Q: What surface does the binder cover? The target is a STAS domain-containing protein from Hamadaea, possibly just one domain of it.

Target sequence: MLTVEISGDAAVTRVALAGELDLDSKALLAQAVLEAPAKVVELDLAALTYCDSAGIGALVTAQREARDDGRALYLVNVGGMVQTILQVSGVLTELTRRA

Starting binder sequence: SREERIEEVVRALLAVYEYFREKGEELSDEKIRERISELARKFGVDDDVAEELTDAFIEGYNKNYSREEFKKKLKKILRKAN

Structure prediction before any mutation:
Amino acid sequence: MLTVEISGDAAVTRVALAGELDLDSKALLAQAVLEAPAKVVELDLAALTYCDSAGIGALVTAQREARDDGRALYLVNVGGMVQTILQVSGVLTELTRRA
Amino acid sequence: SREERIEEVVRALLAVYEYFREKGEELSDEKIRERISELARKFGVDDDVAEELTDAFIEGYNKNYSREEFKKKLKKILRKAN
Repeated sequence: MLTVEISGDAAVTRVALAGELDLDSKALLAQAVLEAPAKVVELDLAALTYCDSAGIGALVTAQREARDDGRALYLVNVGGMVQTILQVSGVLTELTRRA
Repeated sequence: SREERIEEVVRALLAVYEYFREKGEELSDEKIRERISELARKFGVDDDVAEELTDAFIEGYNKNYSREEFKKKLKKILRKAN
């Protein structure tokens, strides 16, 4: 199960993810990013405990689509199992790049 | 618990395995060994177990093991390694 909390200000939207990001929950991420008003979106993964292949793909897609729309999107507070999965998958460096 | 730890390691390896397969990533045996040993260190498995997991990943990736075939192989290695 994934829960999503949106916060932030006019310059930066923070999208906090809690739980598991997978095929069933990735739509919640996509919707939150679509609704985010700022040109900078920080995905806060402090409470994200698991991410499967669909979740990895969703993160990569969210960043690419944001960039195509003239927005910056990157991960913050990546740790634990999710950090390991993203690092071993080869996507962590790009997903955490802030520009 | 031991079984919960095994499930965590298996879940992480499956996520990476499925991602590489879906992307069609060209991965040399050396690249797989480097990445999977990194994962093993983060989950605290012994070097012997890490090598077995790596060998299983290489075999599964090169032979296109299904998710369930790969999962069974990983669990066997981890349960034996206790």

A: The binder's first two helices lie across a largely nonpolar, helical patch that includes the target's Ile56, Met81, Thr84, Ile85, Val88, Ser89 and Val91. Beside it are the target's Glu20, Tyr50, Asp52 and Ser53. All structures and changes in binding described here are computed, not measured. Each variant is compared with the reference, the best design so far.

Q: The binder's Val16, in helix 1, rests against the target's Ile85 and Val88. What does Val16Phe do?

A: The modelled interaction gets much weaker, and no reliable bound arrangement emerges. The ring is probably too large for the space between the helices.

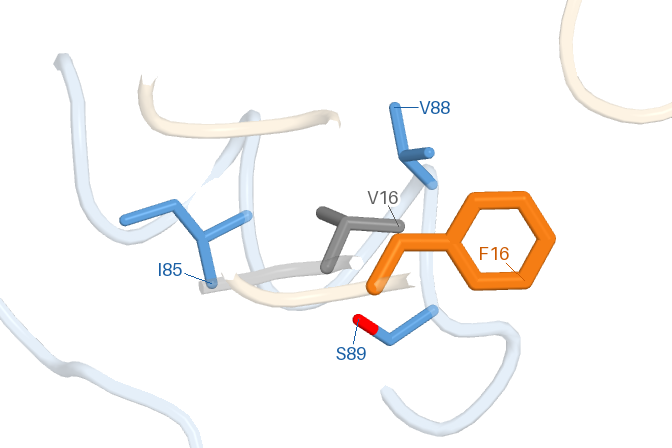
Val16Phe near the target's Ile85, Val88 and Ser89, with the old side chain gray, the new one orange and target residues blue. The close-ups each come from a single predicted structure, whose polar contacts are dashed; some don't hold up in repeat predictions, and the text doesn't count them.

Q: What about Ala15Phe + Ile36Leu? Ala15 sits against the target's Asp52 and Ile85, while Ile36, in helix 2, only grazes its Val88.

A: The pair is expected to reduce affinity sharply. The binder's placement is uncertain, so contacts offer no explanation. Crowding at position 15 is plausible, but neither edit is tested alone.

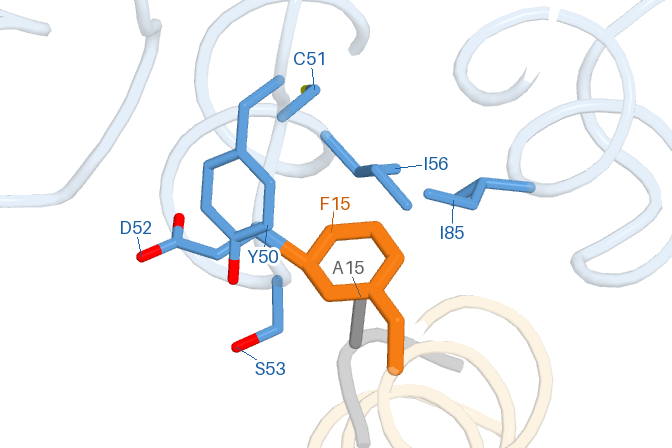
Ala15Phe with the target's Tyr50, Asp52, Ser53 and Ile85.

Q: The binder's Tyr19 reaches from helix 1 to the target's Ser53, Ile56, Ser89 and Val91. How does Tyr19Val fare?

A: Predicted affinity falls steeply. Valine keeps the other contacts but misses Val91, and the binder's Phe20 loses the target's Ser89. A short side chain apparently cannot fill the ring's place.

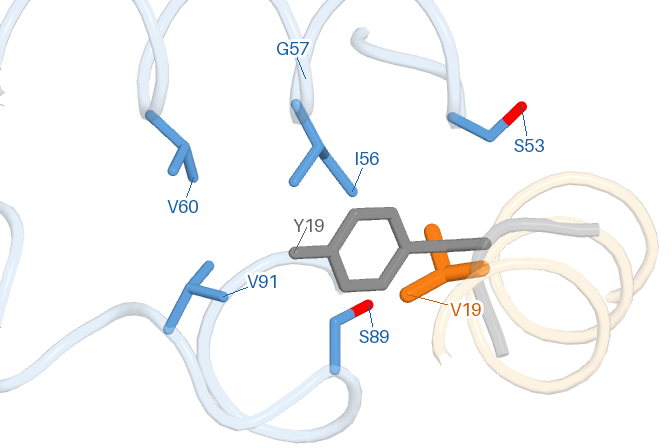
Tyr19Val among the target's Ser53, Ile56, Ser89 and Val91.

Q: And Arg35Ala, in helix 2, where the arginine lies against the target's Val88?

A: The modelled interaction gets weaker. Alanine hardly reaches Val88, which suggests that arginine's long carbon stem supplies useful packing.

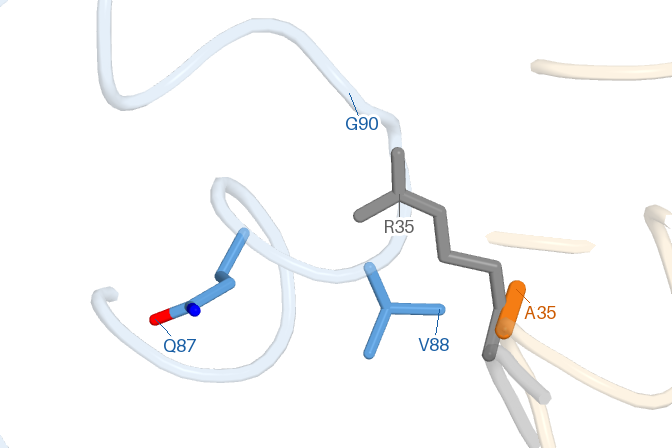
Arg35Ala near the target's Gln87, Val88 and Gly90.

Q: What does Tyr19Gln do in place of the ring that spans the target's Ser53, Ile56, Ser89 and Val91?

A: It is expected to reduce affinity greatly. Glutamine touches only Ile56 and Ser89, and the binder's Val16 loses the target's Ile85. With both a nonpolar and a polar replacement faring poorly, the ring's size and shape probably matter.

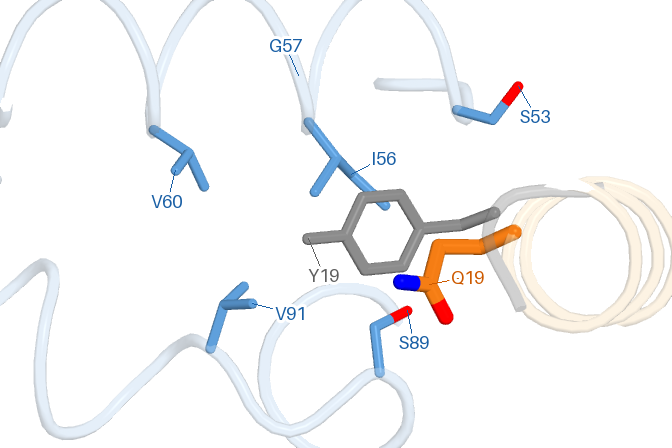
Tyr19Gln among the target's Ser53, Ile56, Ser89 and Val91.

Q: The binder's Arg11, in helix 1, forms a salt bridge with the target's Glu20, and both packs against its Tyr50 and hydrogen-bonds to that residue's backbone. What happens with Arg11Phe?

A: Binding is predicted to weaken. The ring meets the target's Tyr50, Cys51, Asp52 and Ile85 but makes neither polar bond. Elsewhere, the binder's Arg35 gains a hydrogen bond to the target's Ser89 backbone, and Val16 loses Ile85. The added contacts seem not to repay the lost ones.

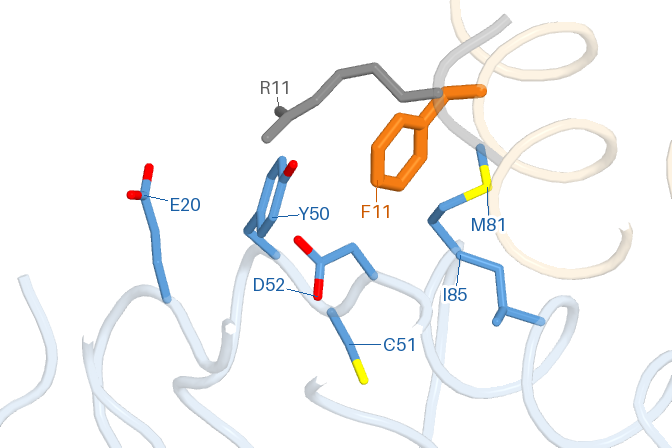
Arg11Phe with the target's Glu20, Tyr50, Asp52 and Ile85.

Q: Ala12, in helix 1, touches the target's Ile85, and Lys42, in helix 2, its Thr84. What comes of Ala12Leu + Lys42Glu?

A: The modelled interaction gets far weaker. Leu12 reaches Thr84 as well as Ile85, and Glu42 still touches Thr84, which gains the binder's Phe43 and loses its Leu39. Either the added bulk or the reversed charge could be responsible.

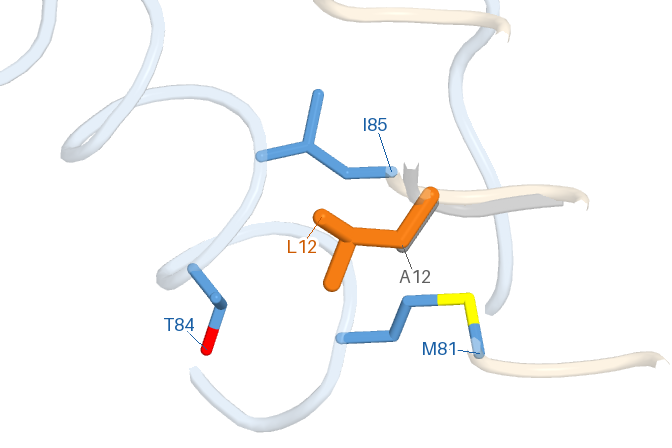
Ala12Leu beside the target's Met81, Thr84 and Ile85.

Q: The binder's Glu8, in helix 1, lies against the target's Met81. What is the effect of Glu8Asp?

A: It is expected to enhance affinity, and this variant becomes the reference. Aspartate keeps the charge and the Met81 contact with a shorter side chain. The contacts do not reveal why that helps.

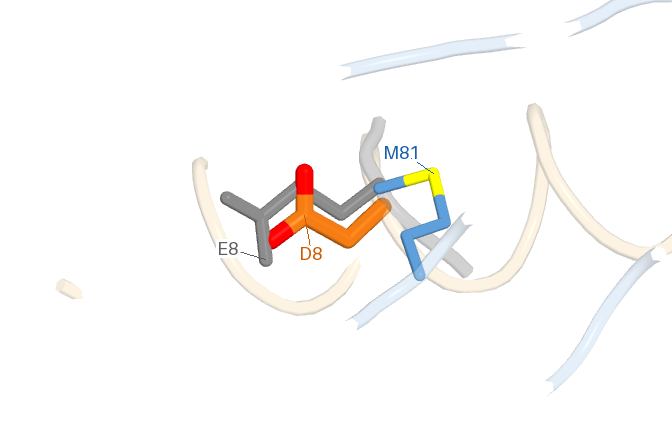
Glu8Asp next to the target's Met81.

Q: How about Lys42Arg, where the lysine touches the target's Thr84?

A: The modelled interaction gets stronger, so Arg42 joins Asp8 in the reference. Arginine keeps Thr84 and also reaches the target's Gln87. Its longer side chain and broad, flat tip probably cover this polar edge better.

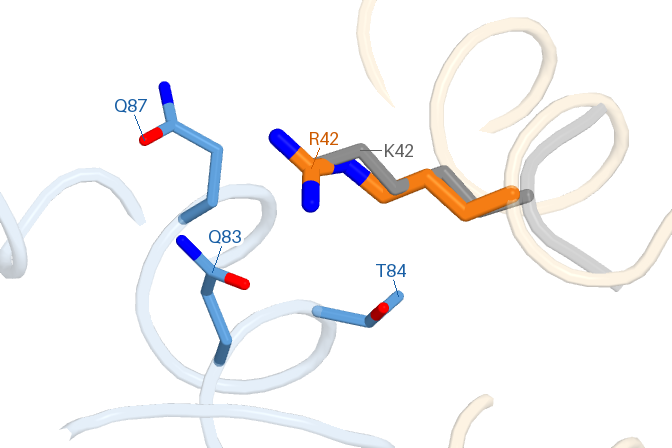
Lys42Arg with the target's Gln83, Thr84 and Gln87.

Q: The binder's Lys75, in helix 4, has no persistent contact with the target. What does Lys75Leu do?

A: Predicted affinity is essentially unchanged, and the edit is not kept. Leucine makes no lasting contact either, which likely explains the result.

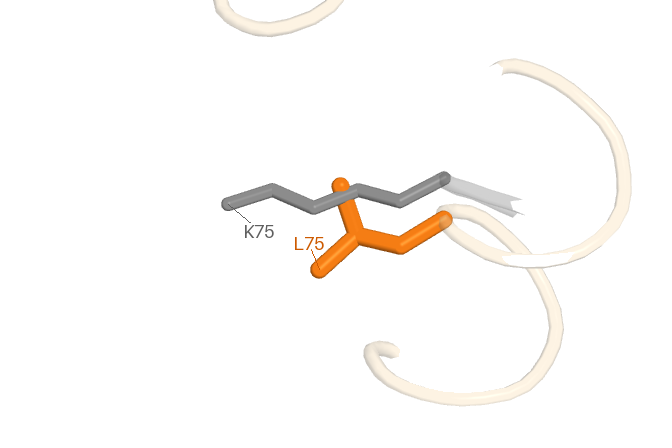
Lys75Leu, with no target residue near enough to draw.

Q: What about Arg11Met + Phe43Trp? Arg11 engages the target's Glu20 and Tyr50, and in the current reference Phe43, in helix 2, rests on its Thr84.

A: Together they are expected to reduce affinity substantially. Met11 keeps the Tyr50 contacts but loses the salt bridge. Trp43 packs against Thr84 and hydrogen-bonds to it, while the binder's Arg42 leaves Thr84 and, like its Glu38, hydrogen-bonds to the target's Gln87. Losing the charge at 11 is a likely cost, though tryptophan's bulk may also contribute.

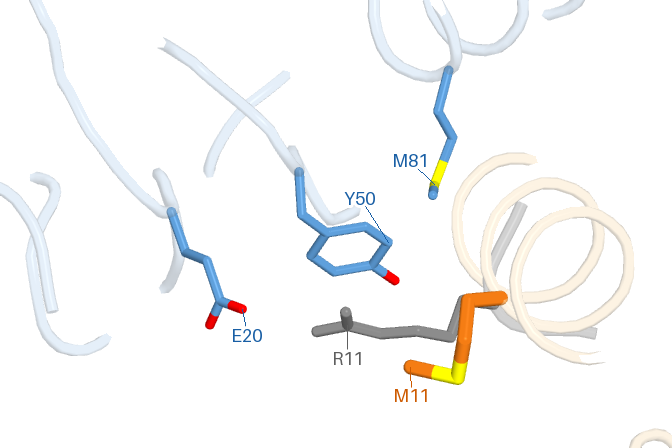
Arg11Met near the target's Glu20, Tyr50 and Met81.

Q: Arg35 now hydrogen-bonds to the backbone of the target's Val88 besides packing against it, and Arg42 covers its Thr84 and Gln87. How does Arg35Leu + Arg42Ile do?

A: The modelled interaction gets much weaker. Leu35 touches Val88 without the hydrogen bond, and Ile42 reaches only Thr84. The binder's Glu38 picks up Gln87, but its Val16 loses Ile85 and its Leu39 loses Val88. This edge may favor long side chains with polar tips, although the two edits cannot be separated.

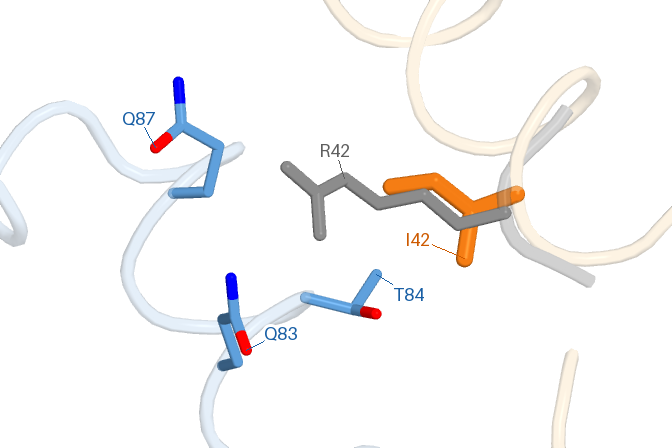
Arg42Ile with the target's Gln83, Thr84 and Gln87.

Q: In helix 1, Val16 contacts the target's Ile85 and Val88, and Glu18 just brushes its Ser53. What follows from Val16Ala + Glu18Pro?

A: A large drop in affinity is predicted. Ala16 only skims the nonpolar patch, while Pro18 presses against Ser53. The binder's Ala15 trades the target's Asp52 for Tyr50 and a backbone hydrogen bond with Ser53, and its Phe20 gains Val88, but Arg11 loses its salt bridge and hydrogen bond. Proline may distort the helix, and alanine may leave a gap.

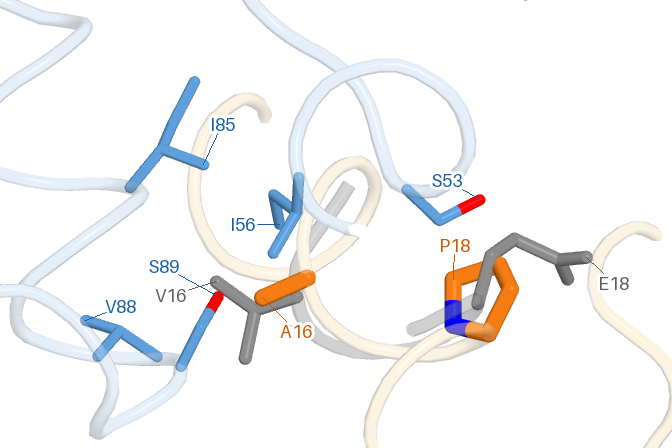
Val16Ala + Glu18Pro with the target's Ser53, Ile56, Ile85 and Val88.

Q: And Asp46Glu + Lys80Ala? Neither the binder's Asp46, in a loop, nor its Lys80, in helix 4, makes regular contact with the target.

A: The modelled interaction stays about the same, and so does the reference. The new residues also stay clear of the target, so they presumably have little influence on it.

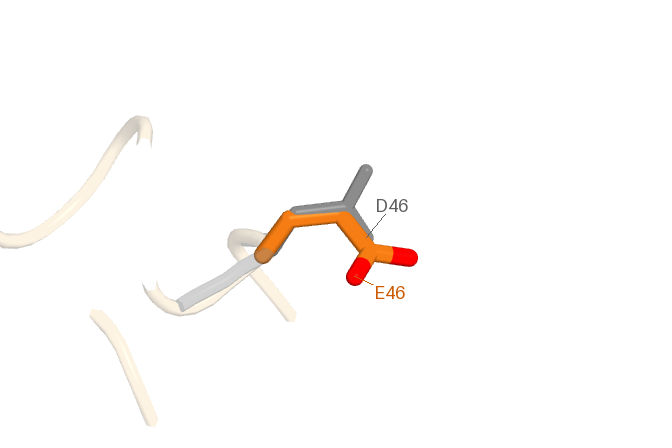
Asp46Glu, with no target residue within drawing range.

Q: What does Arg11Lys do, given arginine's bonds to the target's Glu20 and Tyr50?

A: Expected affinity holds roughly level, and the reference keeps arginine. Lysine preserves the salt bridge, the backbone hydrogen bond and the packing. Set beside the phenylalanine and methionine variants, this suggests that positive charge is what matters here.

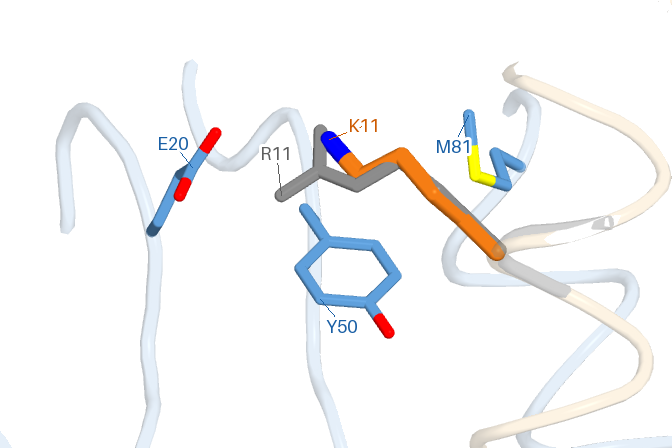
Arg11Lys near the target's Glu20, Tyr50 and Met81.

Q: What about Arg35Lys + Phe43Met? Arg35 packs against the target's Val88 and bonds to its backbone, and Phe43 touches its Thr84.

A: The modelled interaction gets stronger, and both edits are carried forward. Lys35 retains both interactions with Val88, and Met43 reaches the target's Met81 as well as Thr84, though the binder's Leu39 loses Val88. Flexible methionine may fit this spot better than a ring, but neither edit can be credited alone.

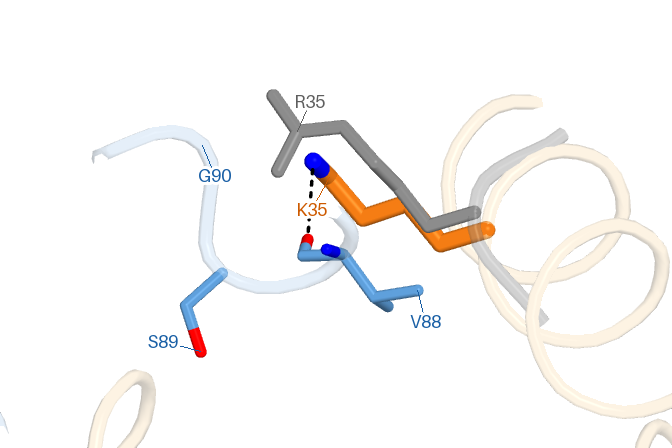
Arg35Lys with the target's Val88, Ser89 and Gly90.

Q: Which design is best overall?

A: The one carrying Glu8Asp + Arg35Lys + Lys42Arg + Phe43Met. Its modelled interaction is much stronger than the starting design's, and its interface is predicted with confidence.

Final binder sequence: SREERIEDVVRALLAVYEYFREKGEELSDEKIREKISELARRMGVDDDVAEELTDAFIEGYNKNYSREEFKKKLKKILRKAN

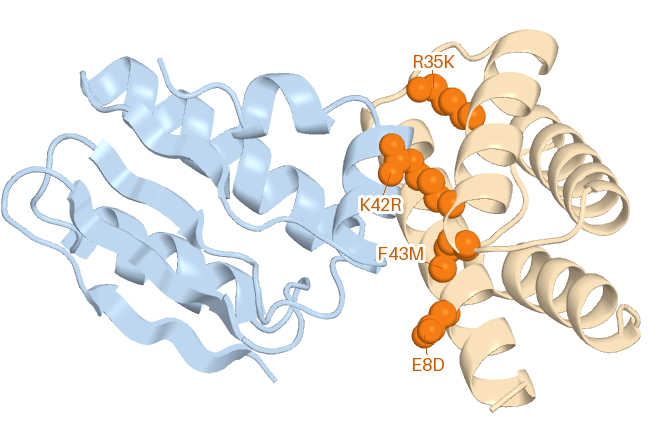
The final complex, with the target pale blue, the binder pale orange and the side chains that differ from the start as orange spheres.

Q: What does this target want from a binder?

A: In helix 1, the predictions favor a large aromatic side chain at 19, spanning the target's Ser53, Ile56, Ser89 and Val91, and arginine or lysine at 11, facing its Glu20 and Tyr50. Valine suits position 16, against the target's Val88, and aspartate is preferred to glutamate at 8, beside its Met81. The alanines at 12 and 15, against the target's Ile85, seem best left small, though they are changed only in paired edits.

In helix 2, the predictions favor a long, positively charged side chain at 35 that can bond to the backbone of the target's Val88, and arginine at 42 to cover its Thr84 and Gln87. Methionine at 43 is favored in combination with lysine at 35.

They argue against shrinking Tyr19 or Arg35, removing the charge at 11 and putting a ring at 16. Proline within helix 1 and branched nonpolar residues at 35 and 42 also look unfavorable, on the evidence of paired edits. The edits away from the interface, at 46, 75 and 80, make little predicted difference.